Nanobody mutations at the surface of a chitobiose-specific EIIB protein

A tyrosine stood at the center of the modelled binding site, between a methionine-rich patch and a polar loop. It belonged to the target, the PTS system N,N'-diacetylchitobiose-specific EIIB component.

Target sequence: MKKILLCCSAGMSTSMLVKKMQQAAESKGIECKIDALSVNAFEEAIQEYDVCLLGPQVRFQLEELRKTADEYGKNIAAISPQAYGMMKGDEVLQQALDLIN

Starting nanobody (VHH) sequence: QVQLVESGGGLVQPGGSLRLSCAASGRGSPIENFFANAWFRQAPGQGLEAVATIFWEGGETYYADSVKGRFTISRDNSKNTLYLQMNSLRAEDTAVYYCAAQSYDAFGFNYWGQGTLVTVSS

Computed backbone of the complex, before any changes:
Amino acid sequence: MKKILLCCSAGMSTSMLVKKMQQAAESKGIECKIDALSVNAFEEAIQEYDVCLLGPQVRFQLEELRKTADEYGKNIAAISPQAYGMMKGDEVLQQALDLIN
Amino acid sequence: QVQLVESGGGLVQPGGSLRLSCAASGRGSPIENFFANAWFRQAPGQGLEAVATIFWEGGETYYADSVKGRFTISRDNSKNTLYLQMNSLRAEDTAVYYCAAQSYDAFGFNYWGQGTLVTVSS
């Protein structure tokens, strides 16, 4: 089972993007867990996940968080602005999966 | 409590233009305080389709391929209003158009208007 972490500037709330990613995973028969957390929880949470994607709100922190992700052998990237803004859950899911080795 | 109210829909001939407006109201919720604002549309019996999105920080805009070059999303902070300028309208643009907003703590759009109907027909 693949474990995908999304991080944004604030705490977890009901998420249209997470729901759309879950729907895409179900339609493709991909078993994964997708959670959205505050970027402030990143350091404690990243060990439990295979990959992290950052929302555009926290993109400026990418290189700082990458240092921590690298310590645990995890890949991190910013979510594509096109896919994020247009709520393309299938594209964001694929971006995350492509970063898992 | 944030409220979004769309207006400007109606019947228009193919090739025509309309401008949709979305007025934001509610205590402490100026439209410029959202992370992103967008227009979605839904034709009868179809799912929601994102049409255009604007990110507040940086002002970046994104459009569905089907509307690029014809539609323009914008806002006027002094009027607390989001706009969608729709030019060169086609029959396939017929839909209910929804104004939406995304707060900084959401992964997706969490405030929605009631919709305004646009019909493109001879």

Residues are numbered sequentially along each chain, without an antibody numbering scheme. All structures were predicted, and every effect on binding was judged from a model's scoring of the interface rather than measured.

In the starting complex, that tyrosine, target Tyr84, lay against binder Phe55 of CDR2 and Gln102 and Phe107 of CDR3. The binder's framework also took part, with Phe40 and Trp112 resting on target Met16 and Ala50 on target Met86.

Mutant 1. The CDR3 mutation p.Gly108Ala was predicted to be deleterious relative to the starting design. Gly108 had only grazed target Tyr84 and Met87, yet with alanine the binder could not be placed reliably. Glycine may have allowed a backbone turn or a close approach that even a methyl group disturbed.

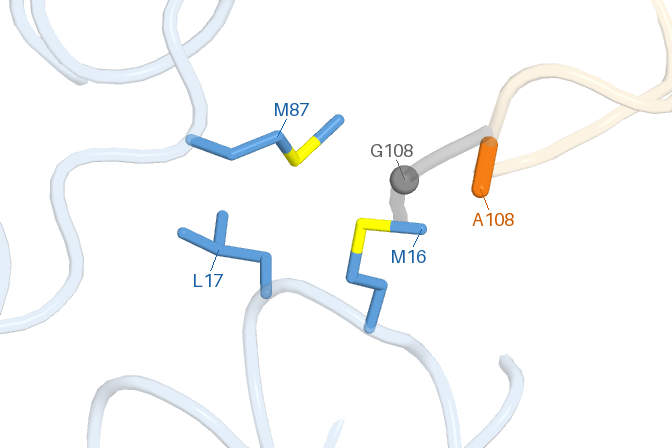
Binder p.Gly108Ala near target Met16, Leu17 and Met87, with the old side chain gray, the new one orange and target residues blue. Only one of the repeated predictions is pictured each time, with dashes for its possible hydrogen bonds; a bond that most other predictions lack is treated as absent in the text.

Mutant 2. In CDR2, p.Thr53Asn was disfavored by the calculation. Thr53 had nestled against target Gly85 and hydrogen-bonded to its backbone, whereas the mutant had no dependable binding geometry. Asparagine can also form hydrogen bonds, so the short reach and branched shape of threonine probably mattered.

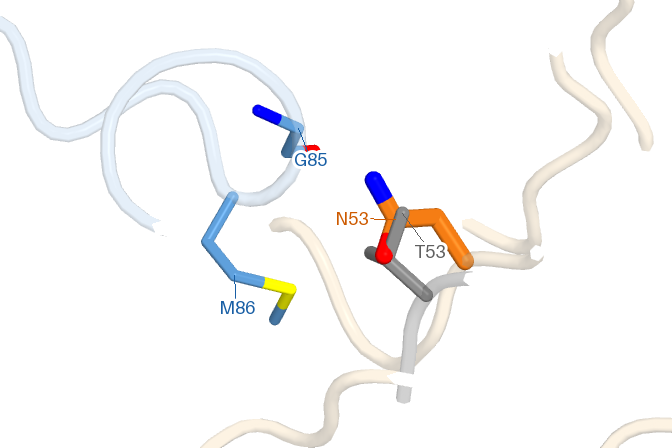
Binder p.Thr53Asn beside target Gly85 and Met86.

Mutant 3. Combining p.Thr53Gln in CDR2 with p.Gln102Val in CDR3 was expected to hurt greatly. Thr53 had hydrogen-bonded to target Gly85, and binder Gln102 to target Tyr84. The new complex was too uncertain to interpret, although glutamine is longer than threonine and a valine side chain cannot hydrogen-bond. Either change could have been responsible.

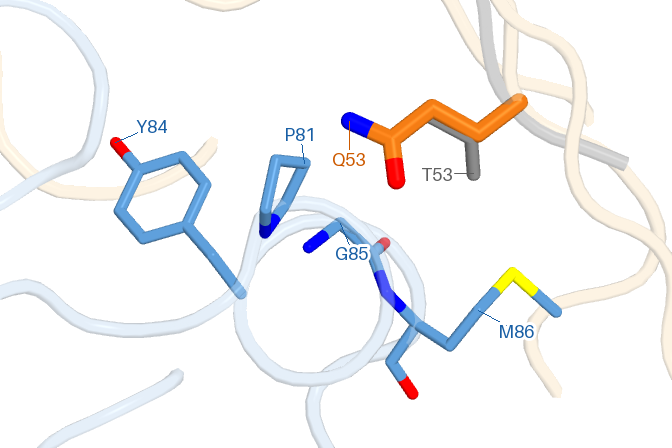
Binder p.Thr53Gln with target Pro81, Tyr84, Gly85 and Met86.

Mutant 4. With p.Gln102Glu in CDR3, the nanobody was predicted to bind more tightly and became the best design so far. Glutamate kept the packing and hydrogen bond with target Tyr84 and added a hydrogen bond to target Gln57. Elsewhere, the backbone of binder Tyr63 gained a hydrogen bond to target Gln82, while binder Tyr62 left target Met86. A carboxylate is a strong acceptor, which plausibly suited the nearby hydroxyl and amide donors.

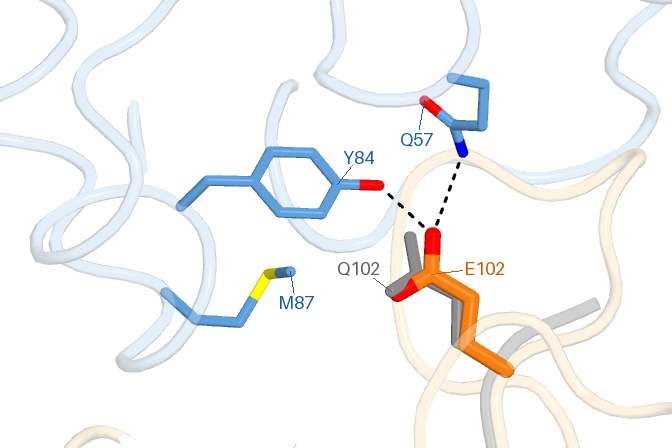
Binder p.Gln102Glu among target Gln57, Tyr84 and Met87.

Mutant 5. The CDR3 pair p.Asp105Glu and p.Phe107Arg was far inferior by the score. Asp105 had merely brushed target Ala10 and Met12. Phe107, however, had packed among target Leu6, Cys7, Cys8, Ala36, Gly55 and Tyr84, its backbone hydrogen-bonded to those of Met16 and Leu17. No reliable complex emerged. Burying a charge in that largely nonpolar pocket was a likely cost, though the mutations were not separated.

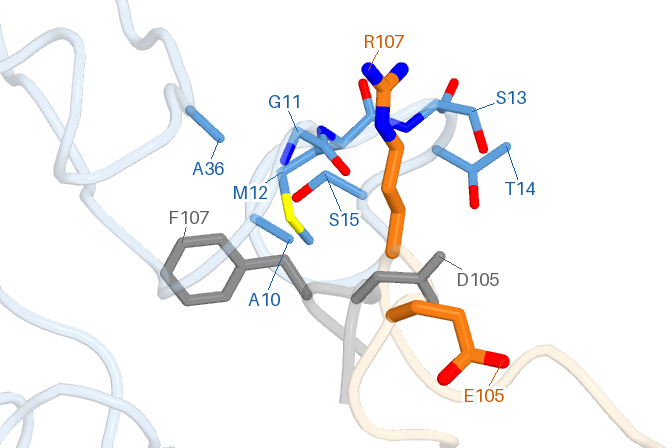
Binder p.Phe107Arg and p.Asp105Glu laid onto the earlier design's pose, near target Ala10, Met12, Ser15 and Ala36.

Mutant 6. The calculation favored p.Trp56Ile in CDR2, and it was carried forward with Glu102. Neither the bulky tryptophan nor the smaller isoleucine made a persistent contact with the target, so the contacts did not explain the gain.

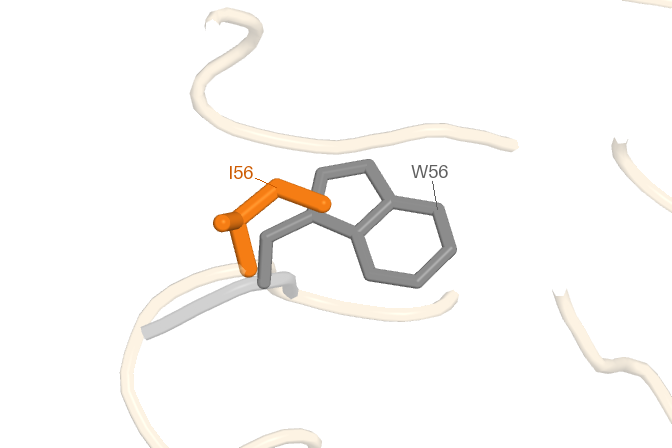
Binder p.Trp56Ile, with no target residue close enough to be drawn.

Mutant 7. Together, p.Phe55Arg in CDR2 and p.Phe107Ile in CDR3 were predicted to be strongly deleterious. Phe55 had covered target Tyr84 and Gly85, and binder Phe107 had filled the pocket around target Leu6 and Cys8. The mutant's placement was uncertain. A charge at the first position or branching near the backbone at the second might have spoiled the fit.

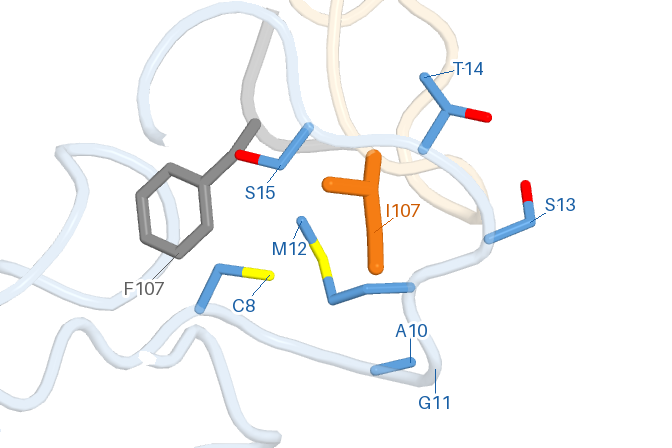
Binder p.Phe107Ile laid onto the earlier design's pose, near target Cys8, Met12 and Ser15.

Mutant 8. The CDR3 mutation p.Glu102Arg was heavily disfavored by the calculation. Arginine still packed against target Tyr84 and hydrogen-bonded to it, but lost the bond to Gln57. Neighboring contacts shifted too: the backbone of binder Tyr104 released target Ser9, that of binder Ala106 switched from target Gln57 to Tyr84, and binder Phe35 traded target Pro56 for Tyr84. The longer, positive side chain apparently unsettled its surroundings.

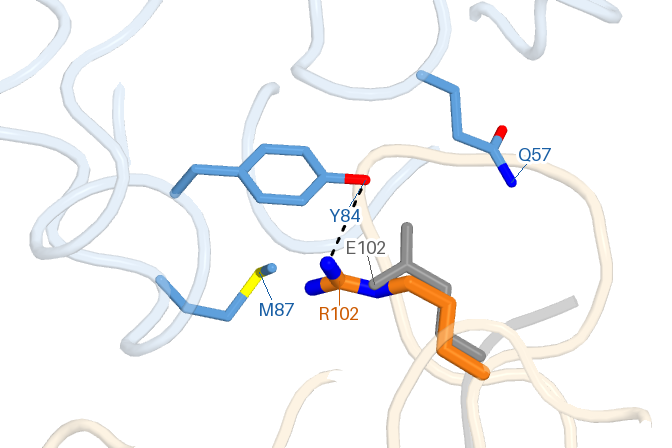
Binder p.Glu102Arg among target Gln57, Tyr84 and Met87.

Mutant 9. Pairing p.Phe35Gln in CDR1 with p.Phe107Met in CDR3 was expected to help, and both entered the best design so far. Gln35 gave up packing on target Pro56 but stayed against Gln57 and hydrogen-bonded to it, while binder Phe55 picked up the Pro56 contact. Met107 packed less widely than phenylalanine, against target Leu6 and Cys8, yet preserved the backbone bonds to Met16 and Leu17. This mutant alone could not apportion the credit.

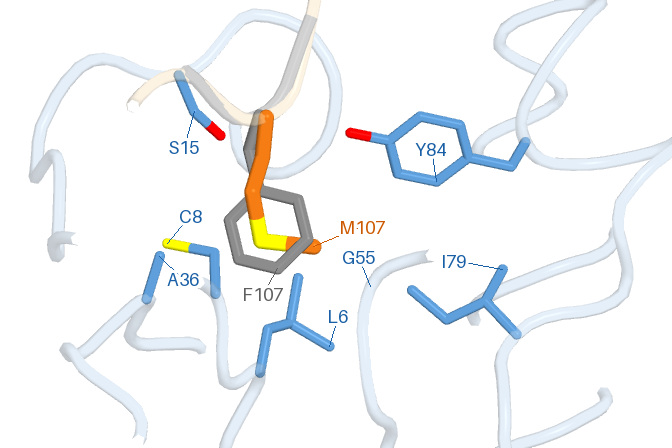
Binder p.Phe107Met amid target Leu6, Cys8, Ala36 and Tyr84.

Mutant 10. The CDR3 reversion p.Met107Phe was predicted to bind more weakly, so methionine stayed. The ring added packing on target Cys7, Leu17, Ala36, Gly55 and Tyr84, and new backbone hydrogen bonds ran from Phe107 to target Ser15 and from binder Tyr104 to target Gln57. More contacts thus did not mean a better prediction. Flexible methionine may have fitted the pocket with less strain.

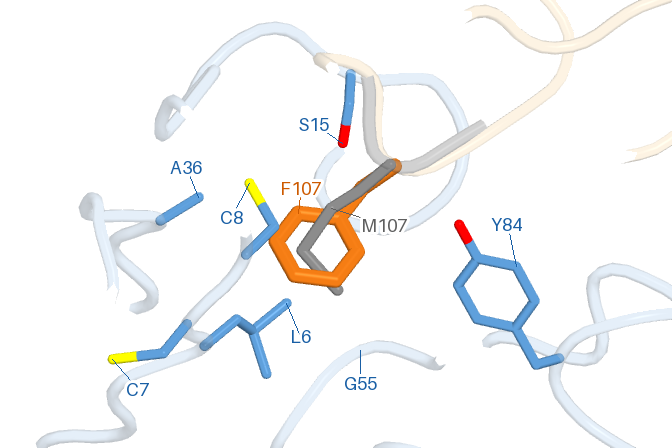
Binder p.Met107Phe amid target Leu6, Cys7, Cys8, Ser15 and Tyr84.

Mutant 11. A design carrying p.Phe55Tyr in CDR2 and p.Met107Phe in CDR3 was markedly inferior by the score. Phe55 had lain against target Pro56, Tyr84 and Gly85, and binder Met107 against target Leu6 and Cys8, but their replacements could not be located with confidence. Phe107 alone had cost less, so the added hydroxyl seemed poorly tolerated in this particular combination.

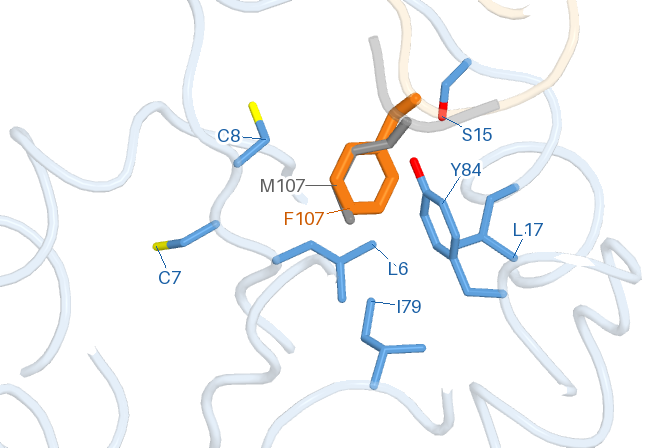
Binder p.Met107Phe with target Leu6, Cys8, Leu17, Ile79 and Tyr84.

Mutant 12. In CDR3, p.Met107Val was expected to hurt substantially. Valine touched target Cys8, Leu17 and Ala36 and made a backbone hydrogen bond to Ser15, but lost Leu6 and the backbone pairing with Met16 and Leu17. Binder Phe109 also slipped off target Met16. Being nonpolar was apparently insufficient, and a short, branched side chain may have seated the loop differently.

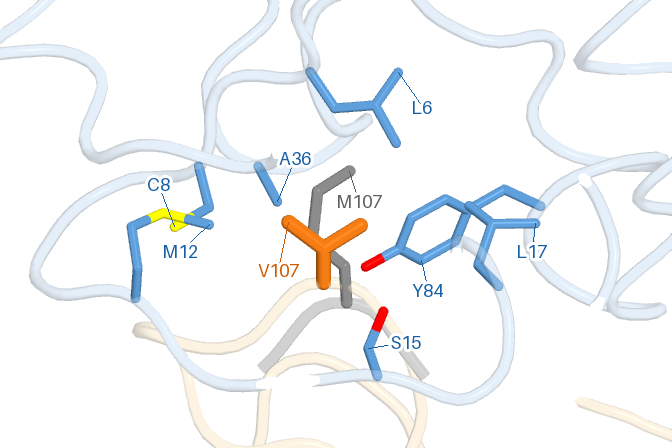
Binder p.Met107Val amid target Leu6, Cys8, Ser15, Leu17 and Ala36.

Mutant 13. With p.Phe109Asn in CDR3, the nanobody was predicted to bind much more weakly. Phe109 had rested on target Met16 and Met87, and no trustworthy arrangement was found without it. Methionines pack well against aromatic rings, and a small polar amide was probably a poor substitute.

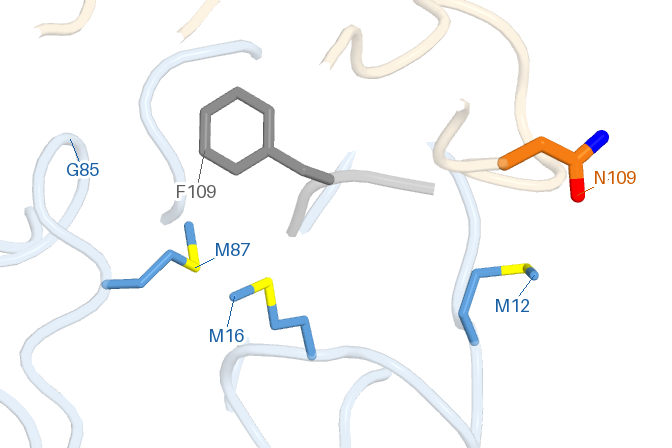
Binder p.Phe109Asn laid onto the earlier design's pose, near target Met12, Met16 and Met87.

Mutant 14. The combination of p.Gln35Thr in CDR1 and p.Phe55Tyr in CDR2 was predicted to be beneficial and became the best design so far. Thr35 kept the packing on target Gln57 without the hydrogen bond. Tyr55 packed against target Pro56 and Tyr84 and hydrogen-bonded to the backbones of Pro81 and Gly85, while binder Met107 gained packing on target Leu17. The hydroxyl offered a plausible explanation, but neither mutation was tested alone. Given mutant 11, its value probably depended on binder position 35, 107 or both.

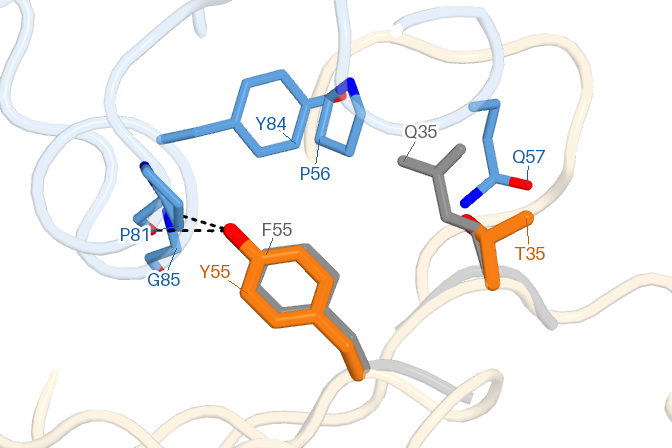
Binder p.Phe55Tyr and p.Gln35Thr with target Pro56, Gln57, Pro81, Tyr84 and Gly85.

Mutant 15. The calculation strongly disfavored the CDR3 reversion p.Glu102Gln. In this background, both side chains packed against target Tyr84 and hydrogen-bonded to it. The backbone bond from binder Tyr63 to target Gln82 disappeared, while binder Tyr55, Tyr62 and Ala106 gained contacts with target Gly85, Met86 and Gln57, respectively. The local contacts explained little, but the result agreed with mutant 4 in suggesting a preference for the carboxylate.

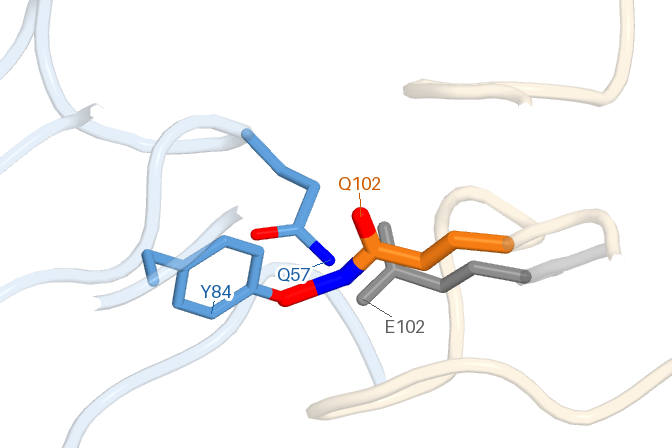
Binder p.Glu102Gln beside target Gln57 and Tyr84.

Mutant 16. Introducing p.Thr53His in CDR2 with p.Gly108Val in CDR3 was predicted to be highly deleterious. Thr53 had hydrogen-bonded to target Gly85, and binder Gly108 had skimmed target Met16, Tyr84 and Met87. The mutant had no well-defined position on the target. Both replacements added bulk where larger residues had already fared poorly, so crowding at either was plausible.

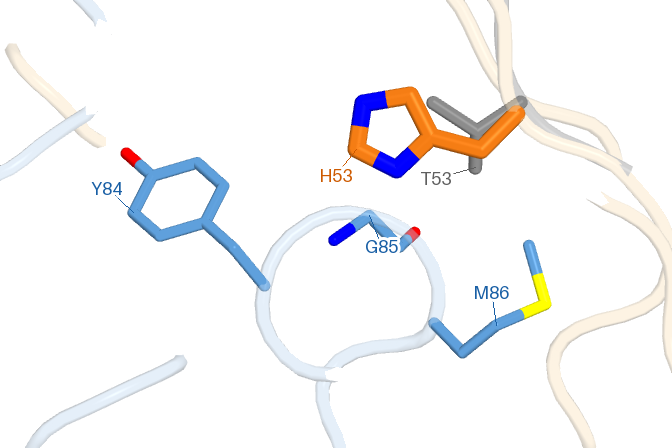
Binder p.Thr53His laid onto the earlier design's pose, near target Tyr84, Gly85 and Met86.

Mutant 17. The CDR3 mutations p.Glu102Leu and p.Phe109Ile were together expected to hurt severely. They removed the carboxylate that had bonded to target Tyr84 and the ring that had covered target Met16 and Met87. The resulting complex was too doubtful to read, and either loss could have accounted for the decline.

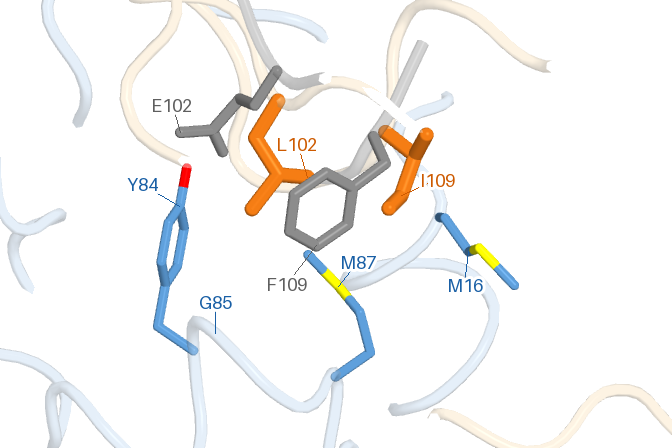
Binder p.Glu102Leu and p.Phe109Ile with target Met16, Tyr84, Gly85 and Met87.

Mutant 18. With p.Tyr104Leu and p.Gly108Met, both in CDR3, the design was greatly inferior by the score. Tyr104 had made only glancing contact with target Ser9, Ala10 and Gln57, as had binder Gly108 with target Met16, Tyr84 and Met87. Even so, the mutant could not be placed convincingly. A need for glycine would fit mutants 1 and 16, although a role for Tyr104 could not be excluded.

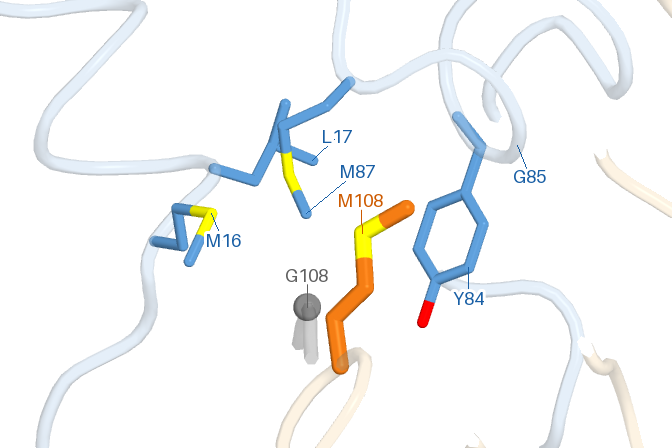
Binder p.Gly108Met near target Met16, Leu17, Tyr84 and Met87.

The best design overall was mutant 14, which was predicted to bind far more tightly than the start. Relative to the starting sequence, it carried p.Phe35Thr, p.Phe55Tyr, p.Trp56Ile, p.Gln102Glu and p.Phe107Met, and its interface was modelled with confidence.

Final sequence: QVQLVESGGGLVQPGGSLRLSCAASGRGSPIENFTANAWFRQAPGQGLEAVATIYIEGGETYYADSVKGRFTISRDNSKNTLYLQMNSLRAEDTAVYYCAAESYDAMGFNYWGQGTLVTVSS

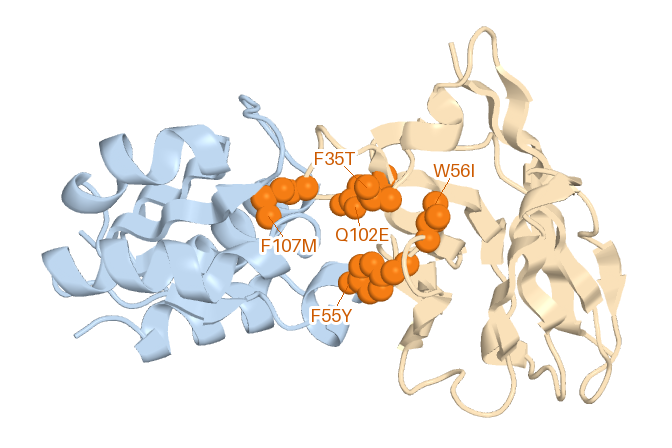
The whole final complex, with the target pale blue, the binder pale orange and the side chains that differ from the start as orange spheres.

The predictions favored a binder that combined precise polar contacts around target Tyr84 and Gly85 with nonpolar packing nearby. On the polar side, they preferred glutamate at binder position 102 to glutamine or arginine, and a compact threonine at 53 against the target backbone. Tyrosine at 55 supplied both a ring and hydrogen bonds, but was favored only in the company of binder Thr35 and Met107. Isoleucine at 56 was preferred to tryptophan without any lasting contact.

On the nonpolar side, the calculations favored a long, flexible methionine at binder position 107, reaching target Leu6 and Cys8 while its backbone paired with target Met16 and Leu17. They also favored keeping glycine at 108 and phenylalanine at 109, which joined framework Phe40 and Trp112 around target Met16. The changes to avoid, by these predictions, were added bulk at 53 or 108, loss of the carboxylate at 102, a small polar residue at 109, and a short branched or, less certainly, charged side chain at 107.